# An antibody Fv against the Vibrio type III secretion chaperone YscW

Target, YscW (possibly one domain): MKKPLWSGLIFLVALSGCSQSISNSDFSKKSQAQVYGWISIDDYFSPVATRVEVDMCQVINNQCLTSAAQEYKGIQLPIQYSFLISPLQAGDGSMKIRARLLDKGNVVAQSLVEYHFEPGEMRVDIVLSSVKN

Starting heavy and light chains, each numbered sequentially: VH: EVQLQQSGAELVKPGASVKISCKASGYTFTTYHMNWVKQSRGKSLEWIGYIKPRDDSTNYNQRFKGKATLTVDKSSSTAYIQLNSLTSEDSAVYYCARLEITGGIGLDYWGQGTSVTVSS VL: DIVMTQTTSSLSASLGDRVTISCRASQDINDRLNWYQQKPDGTVKLLLYYTNNLQSGVPSRFSGSGSGTDYSLTISNLEPEDIATYYCQQYYSSPATFGGGTKLEIK

Backbone model:
Amino acid sequence: MKKPLWSGLIFLVALSGCSQSISNSDFSKKSQAQVYGWISIDDYFSPVATRVEVDMCQVINNQCLTSAAQEYKGIQLPIQYSFLISPLQAGDGSMKIRARLLDKGNVVAQSLVEYHFEPGEMRVDIVLSSVKN
Amino acid sequence: EVQLQQSGAELVKPGASVKISCKASGYTFTTYHMNWVKQSRGKSLEWIGYIKPRDDSTNYNQRFKGKATLTVDKSSSTAYIQLNSLTSEDSAVYYCARLEITGGIGLDYWGQGTSVTVSS
Amino acid sequence: DIVMTQTTSSLSASLGDRVTISCRASQDINDRLNWYQQKPDGTVKLLLYYTNNLQSGVPSRFSGSGSGTDYSLTISNLEPEDIATYYCQQYYSSPATFGGGTKLEIK
């Protein structure tokens, strides 16, 4: 990826999920949330050829149940990410965004960010912290 | 308002050491990395390295290992660079600069610079 | 080390002009490129990060473009406060390196 506009890749993932179900409903489009932003590591430099896993999860009884997931392979942080979330995926609206950086199969950095569902666009930048030994 | 206030100009003799301070205000000192950048007269900027105030870990440009030592004092929100065994090639303006890591990556606030002159 | 080259060291332009400053990397830096402005008094500011993202408080007449090894900074509608030296800088790999700078003067 040569440009910060990952829109083509993220756009393809989001469009395939969204275009199939609600072409005639203005209500469904108005009730959706787009959550987007940067995923960065707590460092100036980051390793190349890494993988990022990003999960949106509902918080139910203090447990995080994944309702949407994305994976970015062969990357170097920082990258941009985007989710399109329906009210059904949000449950009562209490959600978390979990992001993990994997280098050669090992989680080397991660973060868990609070997110409350709200229709429309919301920017949520995520900074990953290195895991302890 | 984020501010980085550096100590004043230094005139020193070859072989001496100098320590430059960079006092930070207007933000939480431990959540950003402090970088140092050298600018010699008529030349470009050279990245020296950074220090993470939270745990004192450092990342140096290999060219400056042994020349520069980066430290912090968290209680006063102050970063330091010490330059050892000074020669005329060390004469330059030295900047501290804060590394923004939320969102994109960049040196978003810079100190005013500290001039170091090494003369015999 | 990745060498950043700004072949134009000095540039003169008139107020209101559109100015483009070029920067070339010695290898692909995957858009990990920032632009800094240094005023004549030595004050340095971040203008753009990650190739084309405008830093908060920077006028929209500044824009960035490029990919791979070739990048540029564009200033539209040049104003007197734009008198400065402009540096590109890569952060693809350690050490971070800067271009040689392009000094912009108003005719």

The structures and binding effects described here were computed, so they are plausible estimates rather than measurements.

## The light-chain loops and heavy position 50

Glutamate in place of light Tyr92 was predicted to weaken binding. The tyrosine had packed against target Val48 and Gln76, whereas glutamate only grazed the target, and light Arg32 lost its hydrogen bonds to the target backbone. A flexible, charged side chain probably covered this patch less well than a ring.

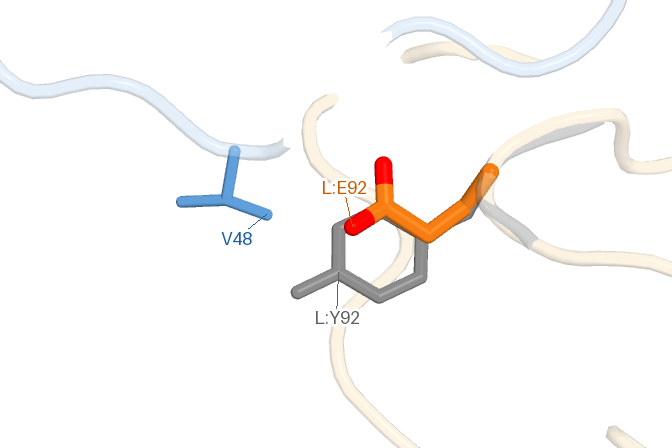
Glutamate in place of light Tyr92 near target Val48, with the old side chain superposed in gray, the new one orange and the target blue. In every panel, a dashed line is a polar contact in that particular model; some don't hold up in repeat predictions, and the text doesn't count them.

Isoleucine in place of light Asp31, with phenylalanine in place of light Tyr50, was disfavored by the calculation. Position 31 lost contact with target Lys2, while phenylalanine kept target Pro78 but lost Trp38. Either replacement could have been responsible.

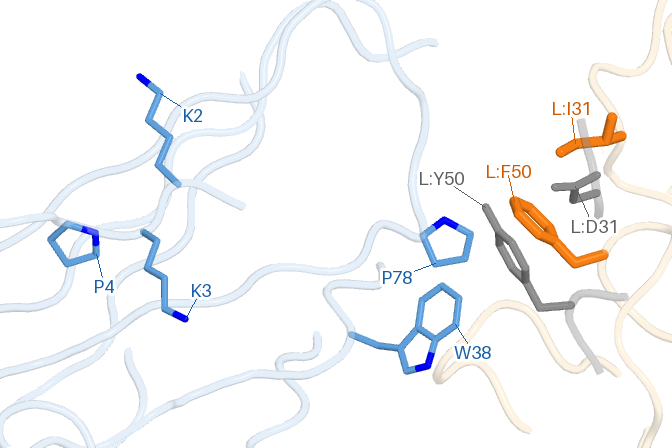
Isoleucine at light 31 and phenylalanine at light 50, with target Lys2, Trp38 and Pro78.

Tryptophan in place of heavy Tyr50 and glutamate in place of light Ser94 were together predicted to weaken binding greatly, leaving no reliable pose. The tyrosine had hydrogen-bonded to target Asp43 and packed on Tyr44; the serine had lain against target Phe45. Extra bulk or a poorly placed charge may have disrupted that fit.

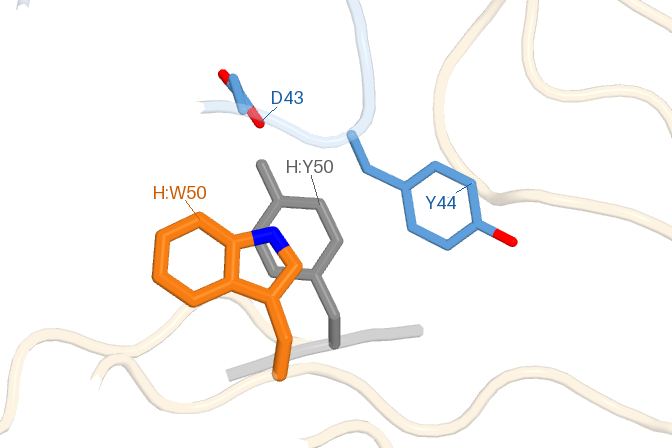
Tryptophan in place of heavy Tyr50, with target Asp43 and Tyr44.

The calculation disfavored glutamine in place of light Arg32. Glutamine still packed against target Gln76 and hydrogen-bonded to it, but arginine's bonds to the backbone of Gln76 and Pro78 were gone. Arginine's reach and multiple donors probably suited that backbone better.

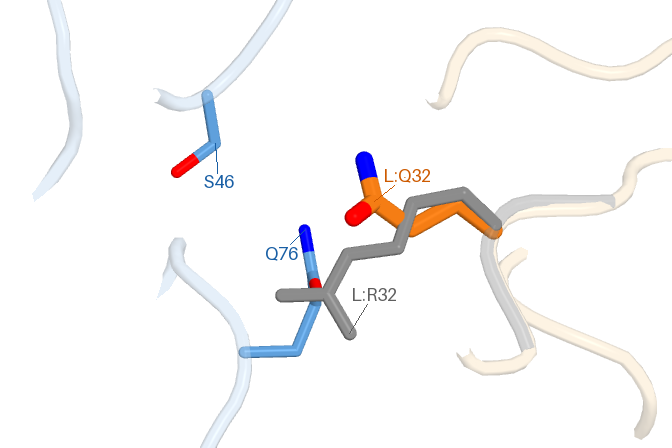
Glutamine in place of light Arg32, superposed, with target Ser46 and Gln76.

Arginine in place of heavy Tyr50, combined with leucine in place of light Tyr91, was strongly disfavored. No dependable pose emerged. Both tyrosines had packed against target Tyr44, so the variant may have removed too much of its aromatic surround.

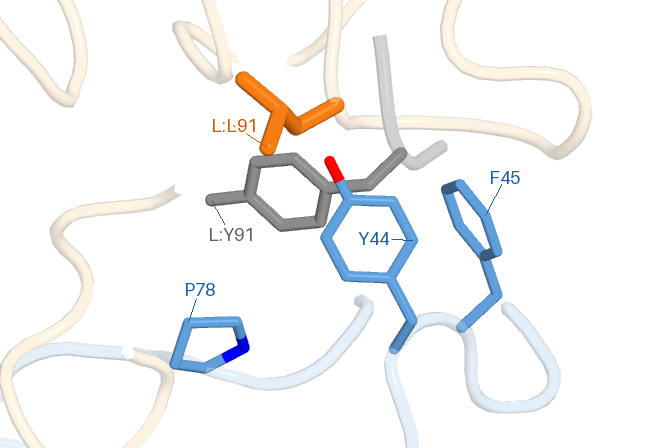
Leucine in place of light Tyr91, with target Tyr44, Phe45 and Pro78.

## Heavy CDR3 and light position 31

Valine in place of heavy Ile101, with isoleucine in place of heavy Thr102, was predicted to strengthen binding, and this variant became the baseline. Valine kept the contact with target Asp42, added Ile41 and Val127, and made a backbone hydrogen bond to Ser40. Isoleucine extended threonine's contact with target Val127 to Trp38 and Asp125. Together they apparently seated the loop more closely on the target's strands.

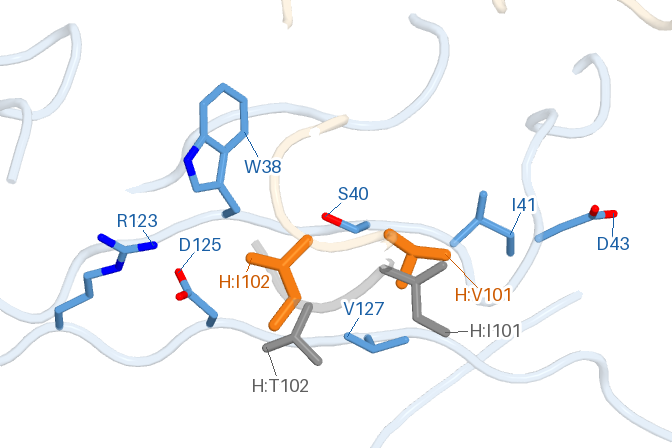
Valine at heavy 101 and isoleucine at heavy 102, with target residues including Trp38, Ser40, Ile41 and Val127.

Asparagine in place of light Asp31 was favored by the calculation and carried forward. Neither residue touched the target steadily in this background, so the contacts did not explain the gain. Removing a negative charge may have helped.

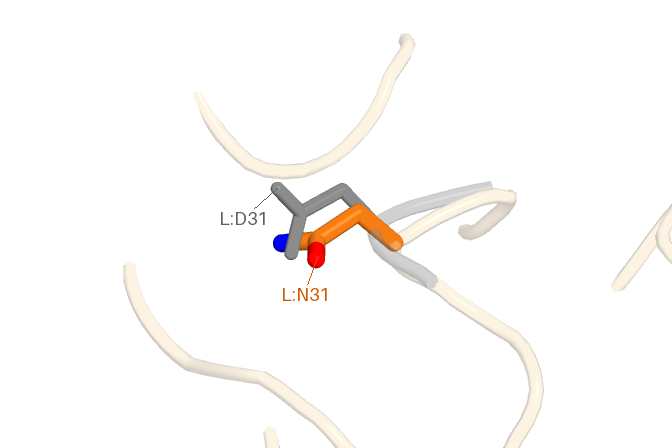
Asparagine in place of light Asp31, with no target residue close enough to draw.

## Around target Ser40 to Phe45

Predicted binding weakened sharply with asparagine in place of heavy His33 and valine in place of heavy Gly106. Histidine's hydrogen bond to target Asp42 gave way to a glancing contact, and valine made no steady contact. Heavy Gly103 also lost its bond to target Ser40. New packing elsewhere evidently did not compensate.

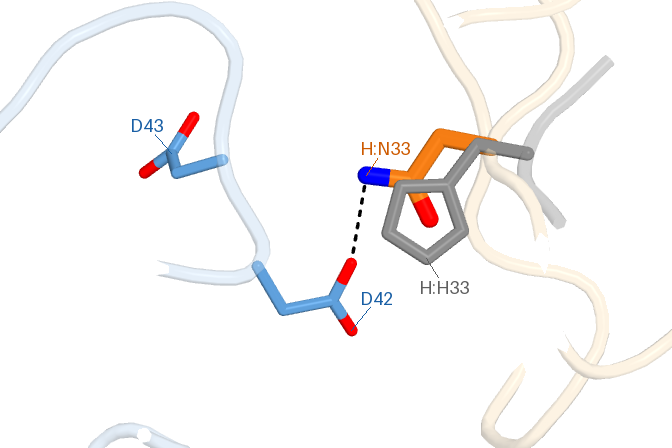
Asparagine in place of heavy His33, with target Asp42 and Asp43.

Asparagine in place of light Tyr91 and tyrosine in place of light Ser93 were jointly disfavored. Asparagine still met target Tyr44, though presumably with less surface, and position 93 still only brushed target Phe45. Light Arg32 lost its bond to the target Gln76 backbone.

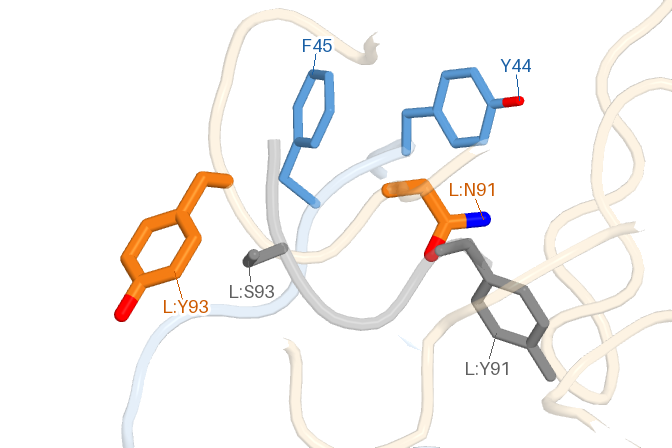
Asparagine at light 91 and tyrosine at light 93, with target Tyr44 and Phe45.

Tryptophan in place of heavy Leu99 was predicted to weaken binding considerably. It kept leucine's contact with target Tyr44 and added Asp43, but heavy Leu107 came away from Tyr44 and heavy Ile102 from target Val127. The large ring probably displaced its neighbors.

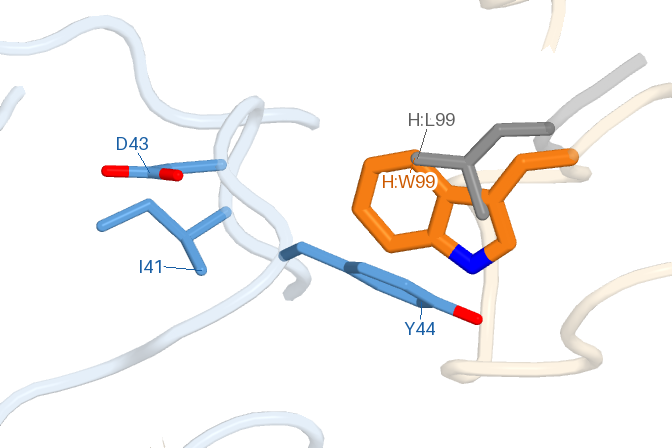
Tryptophan in place of heavy Leu99, with target Ile41, Asp43 and Tyr44.

The calculation strongly disfavored phenylalanine in place of heavy Gly103. The ring merely grazed target Pro78, and the backbone hydrogen bonds from both heavy 101 and 103 to target Ser40 disappeared. Glycine's flexibility and lack of a side chain likely allowed that close approach.

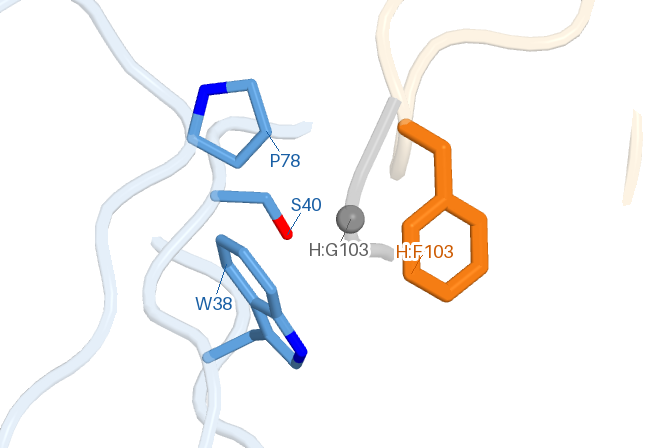
Phenylalanine in place of heavy Gly103, with target Trp38, Ser40 and Pro78.

Isoleucine in place of heavy Val101, restoring the starting residue, was predicted to weaken binding. The bond to target Ser40 survived, but packing on Ile41 did not. This isolated a benefit of valine, suggesting that even one extra carbon fitted poorly. Heavy Lys52 gained a salt bridge to target Asp42, as in the three preceding variants, without rescuing any of them.

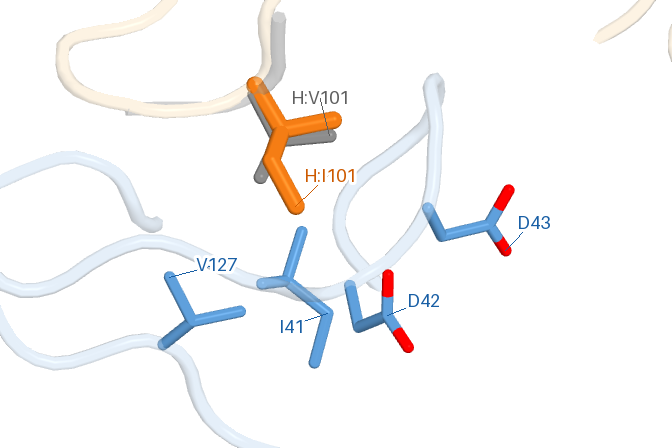
Isoleucine in place of heavy Val101, with target Ile41, Asp42, Asp43 and Val127.

Proline in place of heavy Val101, with isoleucine in place of light Asn31, was heavily disfavored. The pose was too uncertain to interpret. Proline restricts the backbone and lacks an amide hydrogen, which could have upset the pairing with target Ser40, although the isoleucine may have contributed.

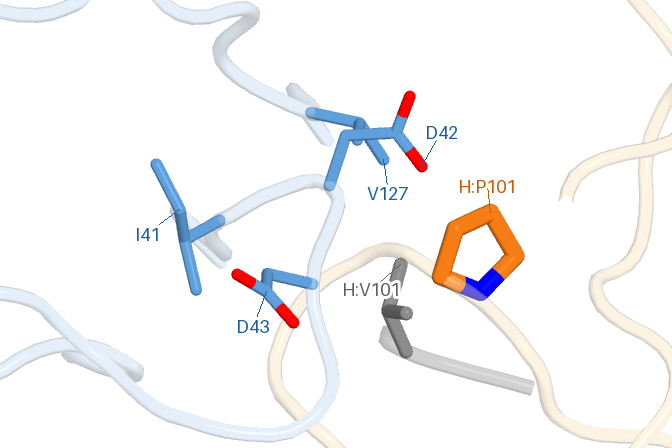
Proline in place of heavy Val101, laid onto the baseline pose, with target Ile41, Asp42, Asp43 and Val127.

## Heavy CDR2 and the light-chain loops

Arginine in place of heavy Lys52 and asparagine in place of light Ser93 were together predicted to strengthen binding, and both joined the baseline. Arginine only grazed target Asp42, giving up lysine's hydrogen bond to its backbone, but heavy His33 gained such a bond. Position 93 still just brushed target Phe45. The gain may have been indirect and could not be assigned to either replacement.

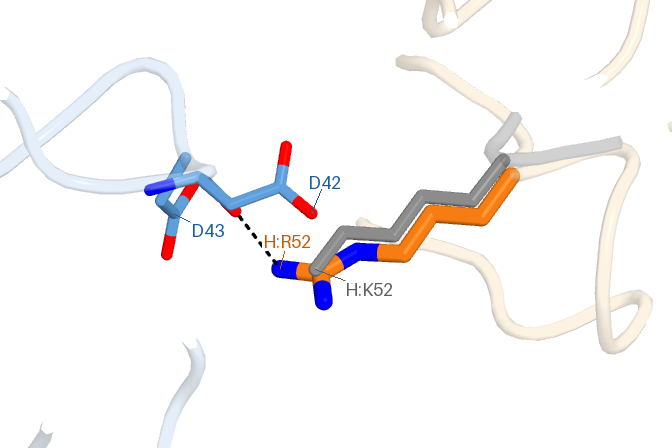
Arginine in place of heavy Lys52, with target Asp42 and Asp43.

Leucine in place of light Tyr50, with tyrosine in place of light Ala96, was strongly disfavored. Leucine largely lost the packing on target Pro78. The new tyrosine kept contact with target Tyr44 and hydrogen-bonded to the Phe45 backbone, but heavy Trp47 lost both residues and light Ser94 lost Phe45. Alanine had probably left room for those target rings.

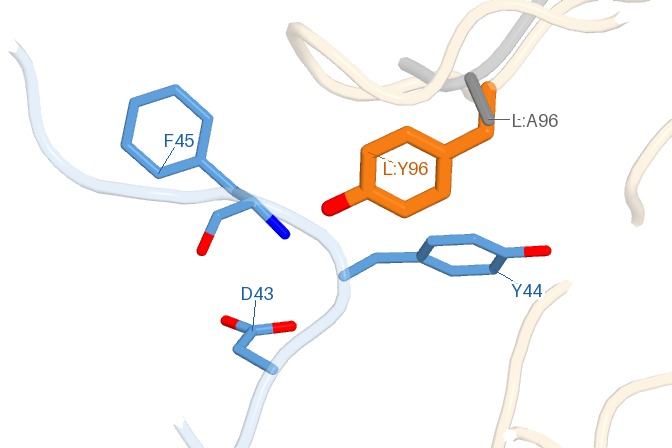
Tyrosine in place of light Ala96, with target Asp43, Tyr44 and Phe45.

## Heavy positions 99 to 103

On this baseline, isoleucine in place of heavy Val101 was predicted to weaken binding greatly. It lost valine's packing on target Ile41 and Asp43, and heavy His33 lost its bond to the target Asp42 backbone, again suggesting a tight size limit.

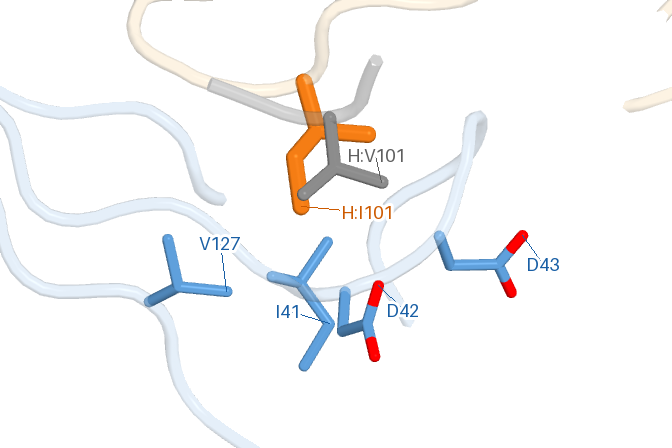
Isoleucine in place of heavy Val101, with target Ile41, Asp42, Asp43 and Val127.

Threonine in place of heavy Leu99, with leucine in place of heavy Gly103, was strongly disfavored by the calculation. No trustworthy pose remained. Reduced nonpolar cover for target Tyr44, crowding near target Ser40, or both could have been the cause.

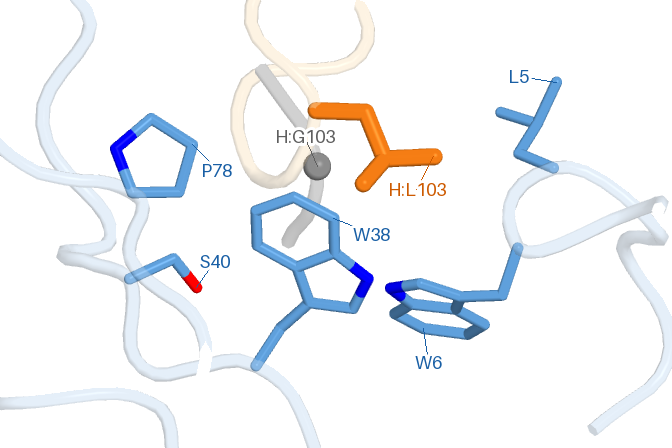
Leucine in place of heavy Gly103, with target residues including Trp38, Ser40 and Pro78.

## What YscW wants from a binder

The best design carried heavy Arg52, Val101 and Ile102 with light Asn31 and Asn93. It had a confidently modelled interface and was predicted to bind far more strongly than the start.

Its sequence: VH: EVQLQQSGAELVKPGASVKISCKASGYTFTTYHMNWVKQSRGKSLEWIGYIRPRDDSTNYNQRFKGKATLTVDKSSSTAYIQLNSLTSEDSAVYYCARLEVIGGIGLDYWGQGTSVTVSS VL: DIVMTQTTSSLSASLGDRVTISCRASQDINNRLNWYQQKPDGTVKLLLYYTNNLQSGVPSRFSGSGSGTDYSLTISNLEPEDIATYYCQQYYNSPATFGGGTKLEIK

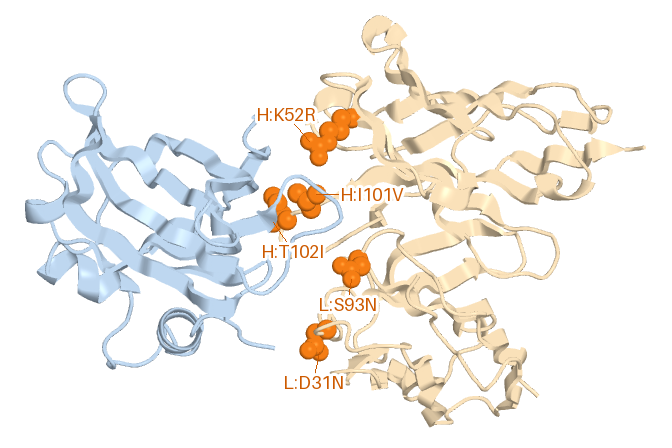
The final complex, with the target pale blue, the binder pale orange and the replaced side chains as orange spheres.

The predictions favored a snug, largely nonpolar pocket for target Tyr44 and Phase-adjacent Phe45, built from heavy Trp47, Tyr50, Leu99 and Leu107 and light Tyr91, with small residues at light 94 and 96. Light Gln89 supplied a hydrogen bond to Tyr44. Target Asp42 and Asp43 took polar partners from heavy His33, Tyr50 and Arg54.

Along the target's strands, the calculation favored compact valine at heavy 101 and glycine at 103, both bonding to Ser40 through their backbones, alongside isoleucine at 102 against Trp38 and Val127. Around target Val48, Gln76 and Pro78, it favored keeping light Arg32 and Tyr92, with light Tyr50 also packing there. At light 31 it preferred asparagine to aspartate.

The clearest things to avoid were extra bulk at heavy 99, 101 or 103, glutamate at light 92 and glutamine at light 32. An added contact was not enough when it came at the cost of neighboring packing or backbone hydrogen bonds.